# Sequence changes in a minibinder against a DnaB-like helicase N-terminal domain

The target was a bacterial DNA helicase DnaB-like N-terminal domain-containing protein.

Target sequence: MANNPNNKNGMLEKMPPQNIEAEKSLLGCLLLDKNAVVKVVDSLQPKDFYKQIHQKIYQTILELFEKNEPVDLLALSARLKEKKLLEEIGGNSYLTDIINTVPTATHILNYSKIVRRKRILRDLIGASQEINTFGHDEEEDIDILLDKAEQKIFSIALICSTLEEAASST

Starting binder sequence: DDADDPFDDEYEEQIEQPMEKIYEKIEKLSDEGGDDFTSEDIEEVLELLREFIEVLKELAKRRRR

This is the structural model for those sequences.
């Protein structure tokens, strides 16, 4: 089933928007400074990460934070092992690589913006592609599918409203 | 014979052209350093998608007639 009528540029069929180095740097900041999570917890969601293992790491960091437990390598590793996720994310070796990606947690907000903005672009692409397929699907109850499409647009708008921009905070 | 689906001509004008414009805008936001776009840039794309959904609703309504 190799069809590519809209693969003229190949751009939207390439790798989704992502910045894995920014994701690693962001997680590294969170593990380097136990107080850094408070700077992003209100805006950064697990789904903002492209890589599934990064989503699971951040979700586990949030669990530690909510329980007032240390957000450090040892606690994270223990919690991931308890959830049977440690091997899946690459073990303690990968967690060490993440910490070594950054020398300080100073730039955590910059990394967070990069990761969240890539998520917004991915969501736009995904919603556009899904809506485009609804135009081709003549057999189903299109009204239900279009309601789902409107919900996806609404969710993207909500995520976008949390973007830091010069004009957003009156 | 190729026109045994009257939806095809409207499909080209009302579906593929707007979607191609939407994809081009998203590609531009992503390619030109995806860290520089504003929320207003995103809202522009969302509005185009909302307009497109309304077109799809009209086409679906005409088909059920």
């Amino acid at each position: 089933m190799a069809n590519n009528p809209n693969n003229k540029n190949g751009m939207l069929e390439k790798m989704p928007p992502q910045n894995i180095e920014a994701e690693k740097s962001l997680l590294g900041c969170l593990l380097l400074d136990k107080n850094a999570v408070v700077k992003v917890v209100d805006s950064l969601q697990p789904k903002d990460f492209y890589k599934q293992i990064h989503q699971k790491i951040y979700q586990t960091i949030l669990e530690l934070f909510e329980k007032n437990e240390p957000v450090d390598l040892l606690a994270l590793s223990a919690r991931l092992k308890e959830k049977k996720l440690l091997e899946e994310i690459g073990g303690n070796s990968y967690l060490t690589d993440i910490i070594n990606t950054v020398p300080t947690a100073t730039h955590i907000l910059n990394y967070s913006k990069i990761v969240r903005r890539k998520r917004i672009l991915r969501d736009l692409i995904g919603a556009s592609q899904e809506i485009n397929t609804f135009g081709h699907d003549e057999e189903e109850d299109i009204d239900i599918l279009l309601d789902k499409a409107e919900q996806k647009i609404f969710s993207i708008a909500l995520i976008c409203s949390t973007l830091e921009e010069a004009a957003s905070s009156t | 014979d190729d026109a045994d689906d009257p939806f095809d001509d409207e499909y080209e004008e009302q579906i593929e052209q707007p979607m191609e414009k939407i994809y081009e805008k998203i590609e531009k936001l992503s390619d030109e350093g995806g860290d520089d776009f504003t929320s207003e840039d995103i809202e522009e794309v969302l509005e185009l998608l909302r307009e497109f959904i309304e077109v799809l609703k009209e086409l679906a309504k005409r088909r059920r007639r």

Every structure and every effect on binding described here was computed, not measured, so all gains and losses are predictions.

## D31L

The first variant replaced D31, near the end of the binder's helix 1, with leucine. Predicted affinity was essentially unchanged, and the starting design was kept. Neither D31 nor L31 made a steady contact with the target, and the only new contact was between the binder's S39 and the target's E164. A side chain that does not reach the target probably has little influence on binding, whatever its polarity.

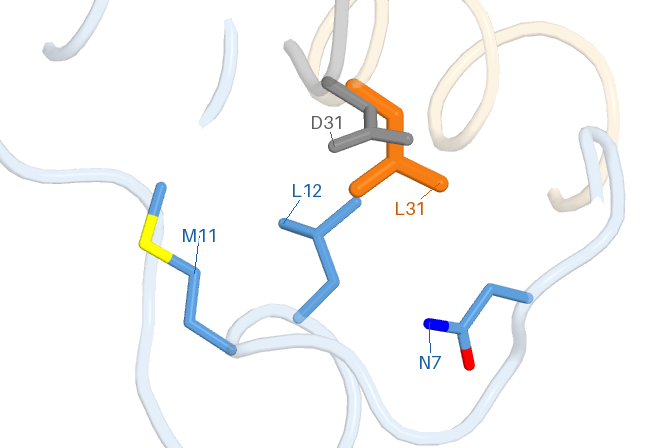
Close-up of D31L, with target residues N7, M11 and L12; old side chain gray, new one orange, target blue. Throughout, dashed lines are the polar contacts of just the one model drawn; the discussion ignores those that don't recur across predictions.

## I26V + E27L + L56A

Two changes in helix 1, I26V and E27L, were combined with L56A in helix 2. The variant had a lower predicted affinity and was not carried forward. V26 kept the contacts of I26 with the target's L124 and I125 and added L121. L27, however, made only slight contact with M11, against which E27 had packed, and A56 exchanged G135 for F134 while staying on L146. The smaller side chain at 56 may have filled the site less well, but the three effects could not be separated.

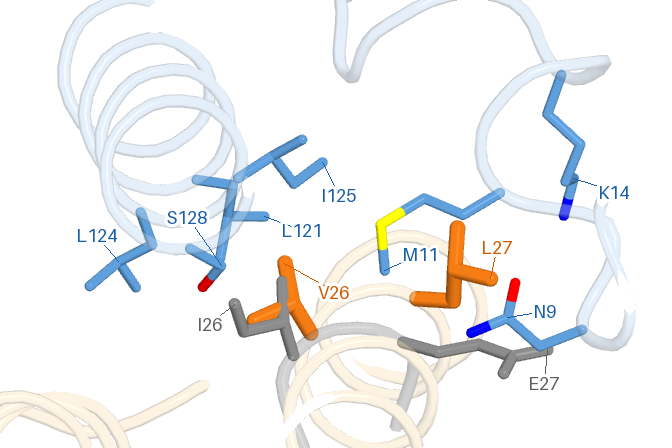
Close-up of I26V and E27L, with target residues N9, M11, K14, L121, L124, I125 and S128.

## L46F

In the middle of helix 2, L46 was changed to phenylalanine. This single change was predicted to destabilize the complex, and the starting design remained the best so far. L46 had sat among the target's L124, I153, I156 and A157. F46 kept all four and also reached C160, which the binder's I42 no longer touched. The contact list therefore does not explain the loss; the larger ring may simply have fitted this site less well.

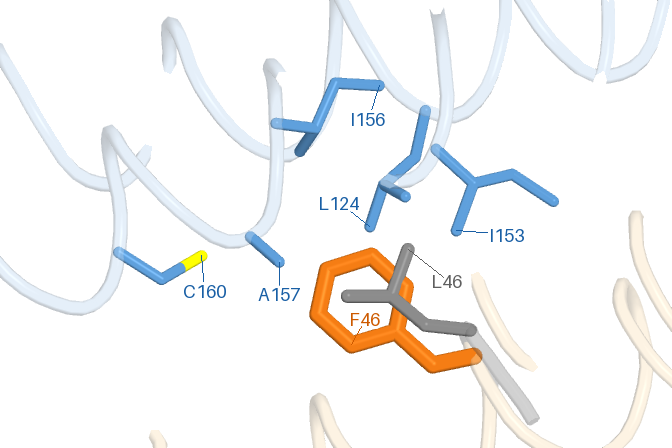
Close-up of L46F, with target residues L124, I153, I156, A157 and C160.

## S30N + S39K + A60L

This variant changed S30 at the end of helix 1, S39 at the start of helix 2 and A60 near the end of helix 2. Predicted affinity increased, and all three changes were carried forward. S30 had only grazed the target, whereas N30 packed against P17 and L121 and hydrogen-bonded to K118. K39 now packed on C160, and L60 stayed on I142 with a larger nonpolar side chain. Nearby, the binder's R64 gained hydrogen bonds to the backbone of D137 and E140, while K57 lost its salt bridge with E150. The longer side chains probably helped by reaching more of the target, though the gain belongs to the set and not to any one change.

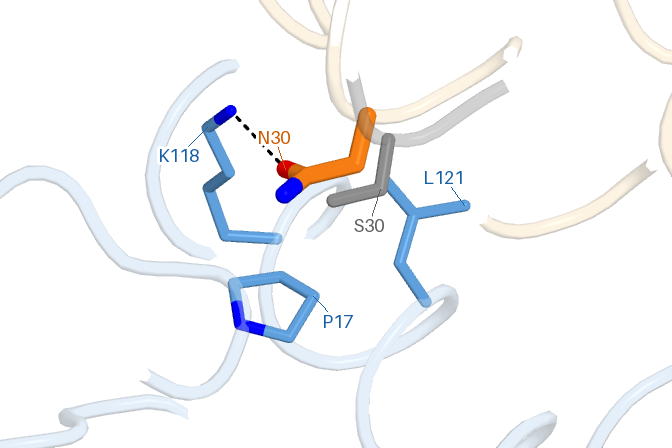
Close-up of S30N, with target residues P17, K118 and L121.

## I15V + N30Y + L46I

Here I15V and N30Y, both in helix 1, were joined to L46I in helix 2. The result was a predicted loss, and the best design so far stood. Y30 lost N30's contacts with L121 and K118, keeping P17 and gaining K14 and a hydrogen bond to the backbone of M15. I46 no longer touched L124 or I153, and V15 lost a slight contact with N132. Fewer nonpolar contacts may have contributed, but the variant does not show which change mattered most.

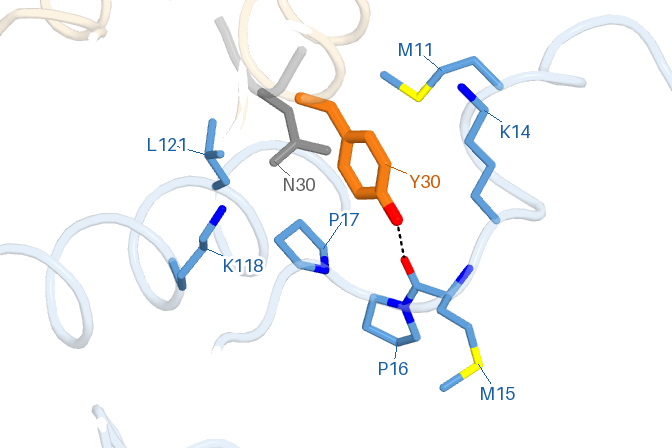
Close-up of N30Y, with target residues K14, M11, M15, P16, P17, K118 and L121.

## F37W

F37, in the loop between the helices, was changed to tryptophan. Predicted affinity stayed about the same, so F37 was retained. Both residues made a backbone hydrogen bond to the target's R117 and packed against R117 and L121; W37 also reached I120. The two side chains are both large and aromatic, which may be why they behaved alike.

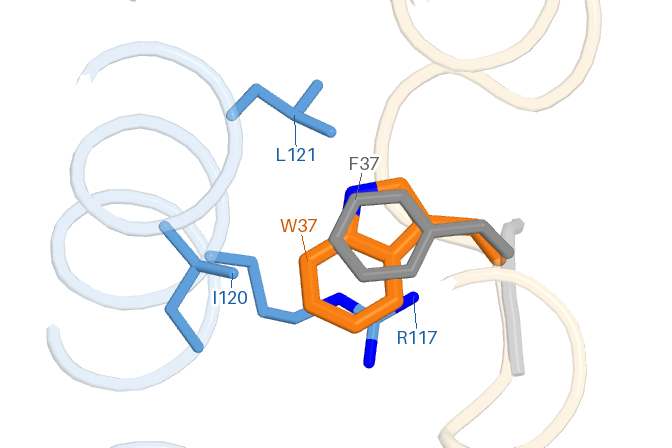
Close-up of F37W, with target residues R117, I120 and L121.

## I26Y + F37E

This variant placed tyrosine at position 26 in helix 1 and glutamate at position 37 in the loop. It suffered a large predicted loss and was dropped. E37 had no steady contact with the target, losing both the backbone hydrogen bond to R117 and the packing on R117 and L121. Y26 gave up L124 but touched P17, L121 and I125. A charged side chain is probably a poor replacement for an aromatic one beside L121, although Y26 may have shared in the loss.

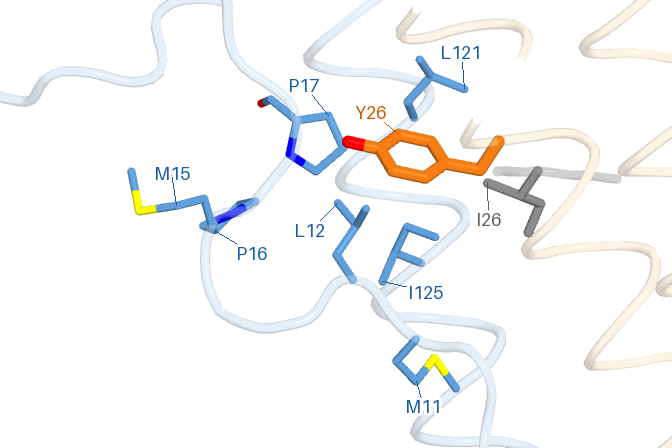
Close-up of I26Y, with target residues M11, L12, M15, P16, P17, L121 and I125.

## I26V

I26 was changed to valine, this time alone. The change was predicted to stabilize the complex, and V26 joined the best design so far. It held L124 and I125 and added L121, while I22, L49 and F52 of the binder gained contacts with the target's S128 or A127. Contacts from M19 and Y23 to S128 were lost. The slightly smaller nonpolar side chain may have let the helix settle better. I26V had also been part of the earlier losing combination with E27L and L56A, so that loss probably came from the other changes or from the combination.

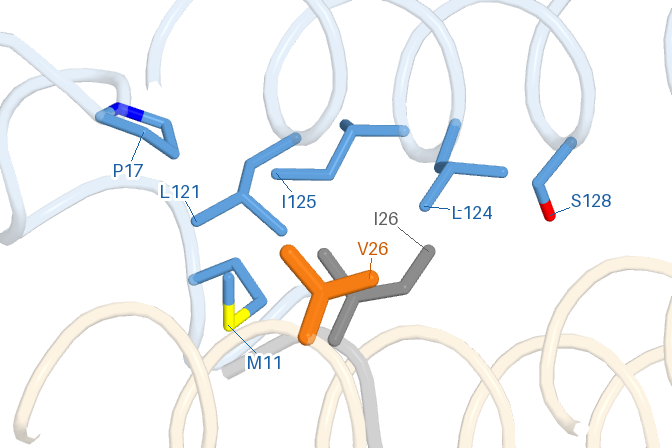
Close-up of I26V, with target residues M11, P17, L121, L124, I125 and S128.

## M19V + F37W

M19 in helix 1 became valine, and F37 in the loop again became tryptophan. Together they brought a predicted gain in affinity, and both were carried forward. V19 packed on N132 as M19 had, and W37 again added I120 to the contacts of F37. Elsewhere, Y11 gained a hydrogen bond to the backbone of G135, E12 one to H136, and the backbone of I15 one to N132. F37W had shown no clear effect by itself in an earlier background, so M19V or the pairing may have mattered, but this was not isolated.

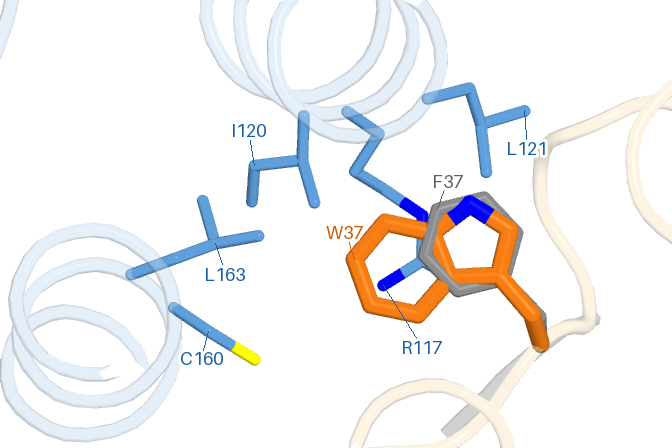
Close-up of F37W, with target residues R117, I120, L121, C160 and L163.

## I15M + G34D

I15 in helix 1 was changed to methionine and G34 in the loop to aspartate. There was no clear change in predicted affinity, and neither was kept. M15 matched I15, with a backbone hydrogen bond to N132 and packing on N132 and G135. D34 gained a salt bridge with K118, a backbone hydrogen bond to R117 and packing on I114, while D35 lost its own backbone hydrogen bond to R117. The new contacts at 34 may have been offset by that loss.

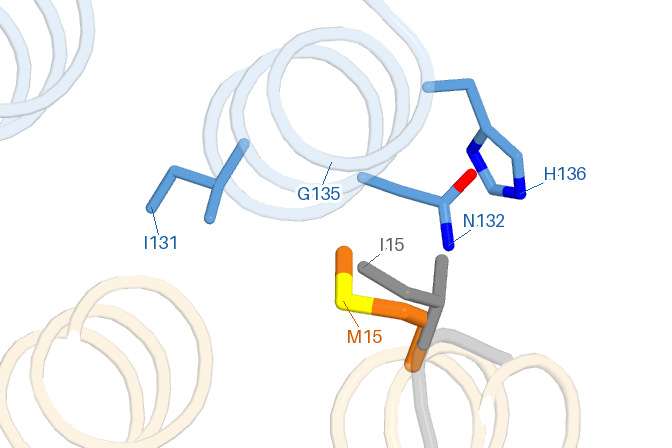
Close-up of I15M, with target residues I131, N132, G135 and H136.

## L46I

L46, in the middle of helix 2, was changed to isoleucine by itself. Predicted affinity barely moved, and L46 stayed. I46 kept A157 but lost L124 and I156, so the contacts alone would have suggested a loss. Leucine and isoleucine are equal in size and both nonpolar, which may account for the similar result.

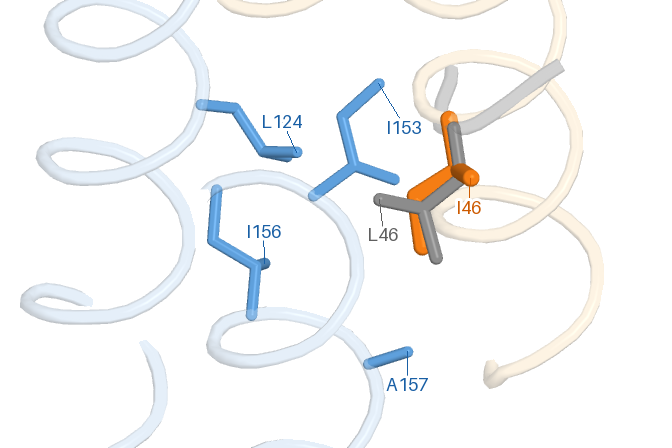
Close-up of L46I, with target residues L124, I153, I156 and A157.

## I42V

Also in helix 2, I42 was exchanged for valine. The variant was predicted to bind about as well as the best design so far, which was left unaltered. Both side chains packed against the target's I120, L124 and C160, so the small reduction in size probably cost little.

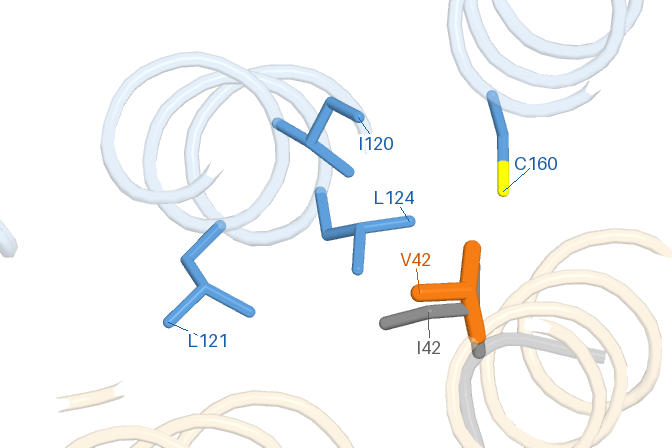
Close-up of I42V, with target residues I120, L121, L124 and C160.

## K61T

K61, near the end of helix 2, was changed to threonine. Predicted affinity held steady, and K61 was retained. Each residue made only slight contact with the target's I142, so this position probably contributes little.

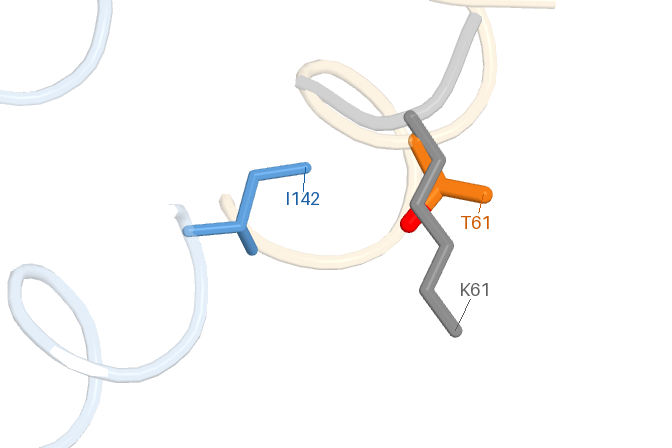
Close-up of K61T, with target residue I142.

## N30K + W37M + R64K

Three contact positions were changed together: N30 in helix 1, W37 in the loop and R64 at the end of helix 2. The variant showed a large predicted loss, and none of the changes was kept. K30 lost L121 and the hydrogen bond to K118, M37 lost I120, and K64 lost its hydrogen bonds to the backbone of D137 and E140 as well as its packing on E138. Placing K30 near the target's K118 may have been unfavorable because the charges are alike, but the loss cannot be divided among the three.

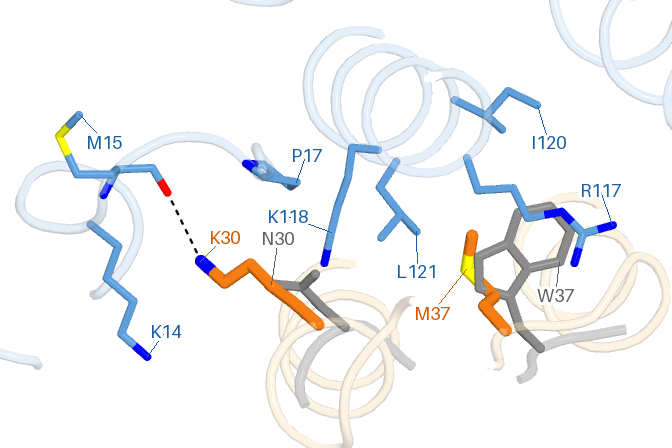
Close-up of W37M and N30K, with target residues K14, M15, P17, R117, K118, I120 and L121.

## E43F + K57R

Both changes lay in helix 2. The variant was predicted to perform on a par with the best design so far, which did not change. Position 43 had no steady target contact with either side chain, and R57 packed on L146 just as K57 had. Keeping the positive charge at 57 probably preserved its role.

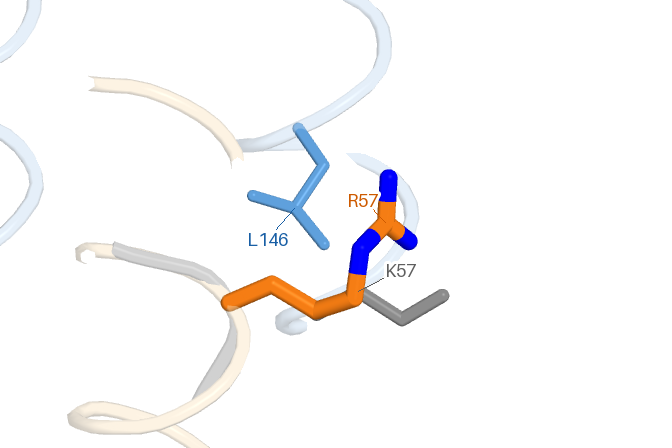
Close-up of K57R, with target residue L146.

## I15M + E40A + L59K

I15M was combined with two helix 2 changes, E40A and L59K. Predicted affinity was again much the same, and the three were set aside. K59 gained packing on G135 and a hydrogen bond to its backbone, where L59 had no steady contact. M15 kept N132 but lost G135 and the backbone hydrogen bond, and Y11 and E12 lost their hydrogen bonds. Position 40 touched nothing before or after. The gains and losses may have balanced.

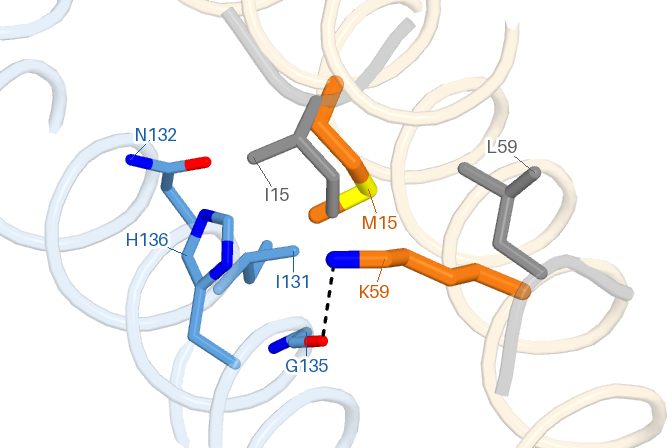
Close-up of I15M and L59K, with target residues I131, N132, G135 and H136.

## The best design overall

The best design was the one reached with M19V + F37W, which also carried S30N, S39K, A60L and I26V. Its predicted gain over the starting design was large.

Final binder sequence: DDADDPFDDEYEEQIEQPVEKIYEKVEKLNDEGGDDWTKEDIEEVLELLREFIEVLKELLKRRRR

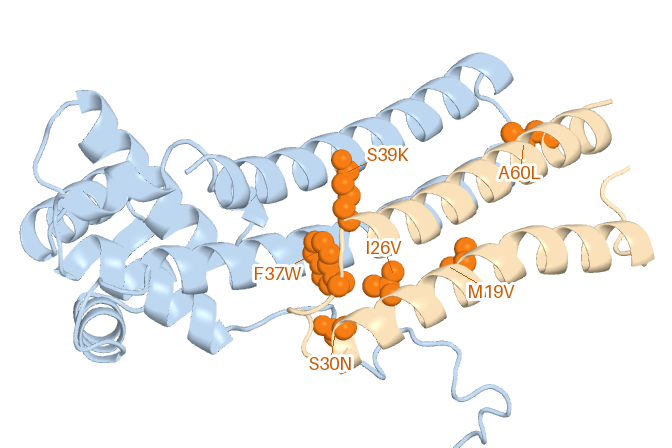
The whole final complex, target pale blue and binder pale orange, with side chains that differ from the start as orange spheres.

## What this target wants from a binder

The predictions favor a nonpolar center. Positions 26, 42 and 46 face the target's L121, L124, I156 and A157 and call for medium-sized nonpolar side chains. Valine was preferred to isoleucine at 26, the two were equivalent at 42, and 46 accepted leucine or isoleucine but not phenylalanine.

Around this center, position 37 suits a large aromatic residue against R117, I120 and L121; glutamate and methionine there appeared only in variants with large predicted losses, alongside other changes. At 30, asparagine is the best supported choice, since tyrosine and lysine both lost its contacts with L121 and K118, though never as single changes. R64 suits the acidic stretch around D137 to E140, and lysine was a doubtful substitute.

Positions 31, 43 and 61 appear to offer little. The predictions advise against bulk at 46, charge at 37 and a positive side chain beside K118. They also warn that added contacts, as at 34 and 59, do not by themselves bring a gain.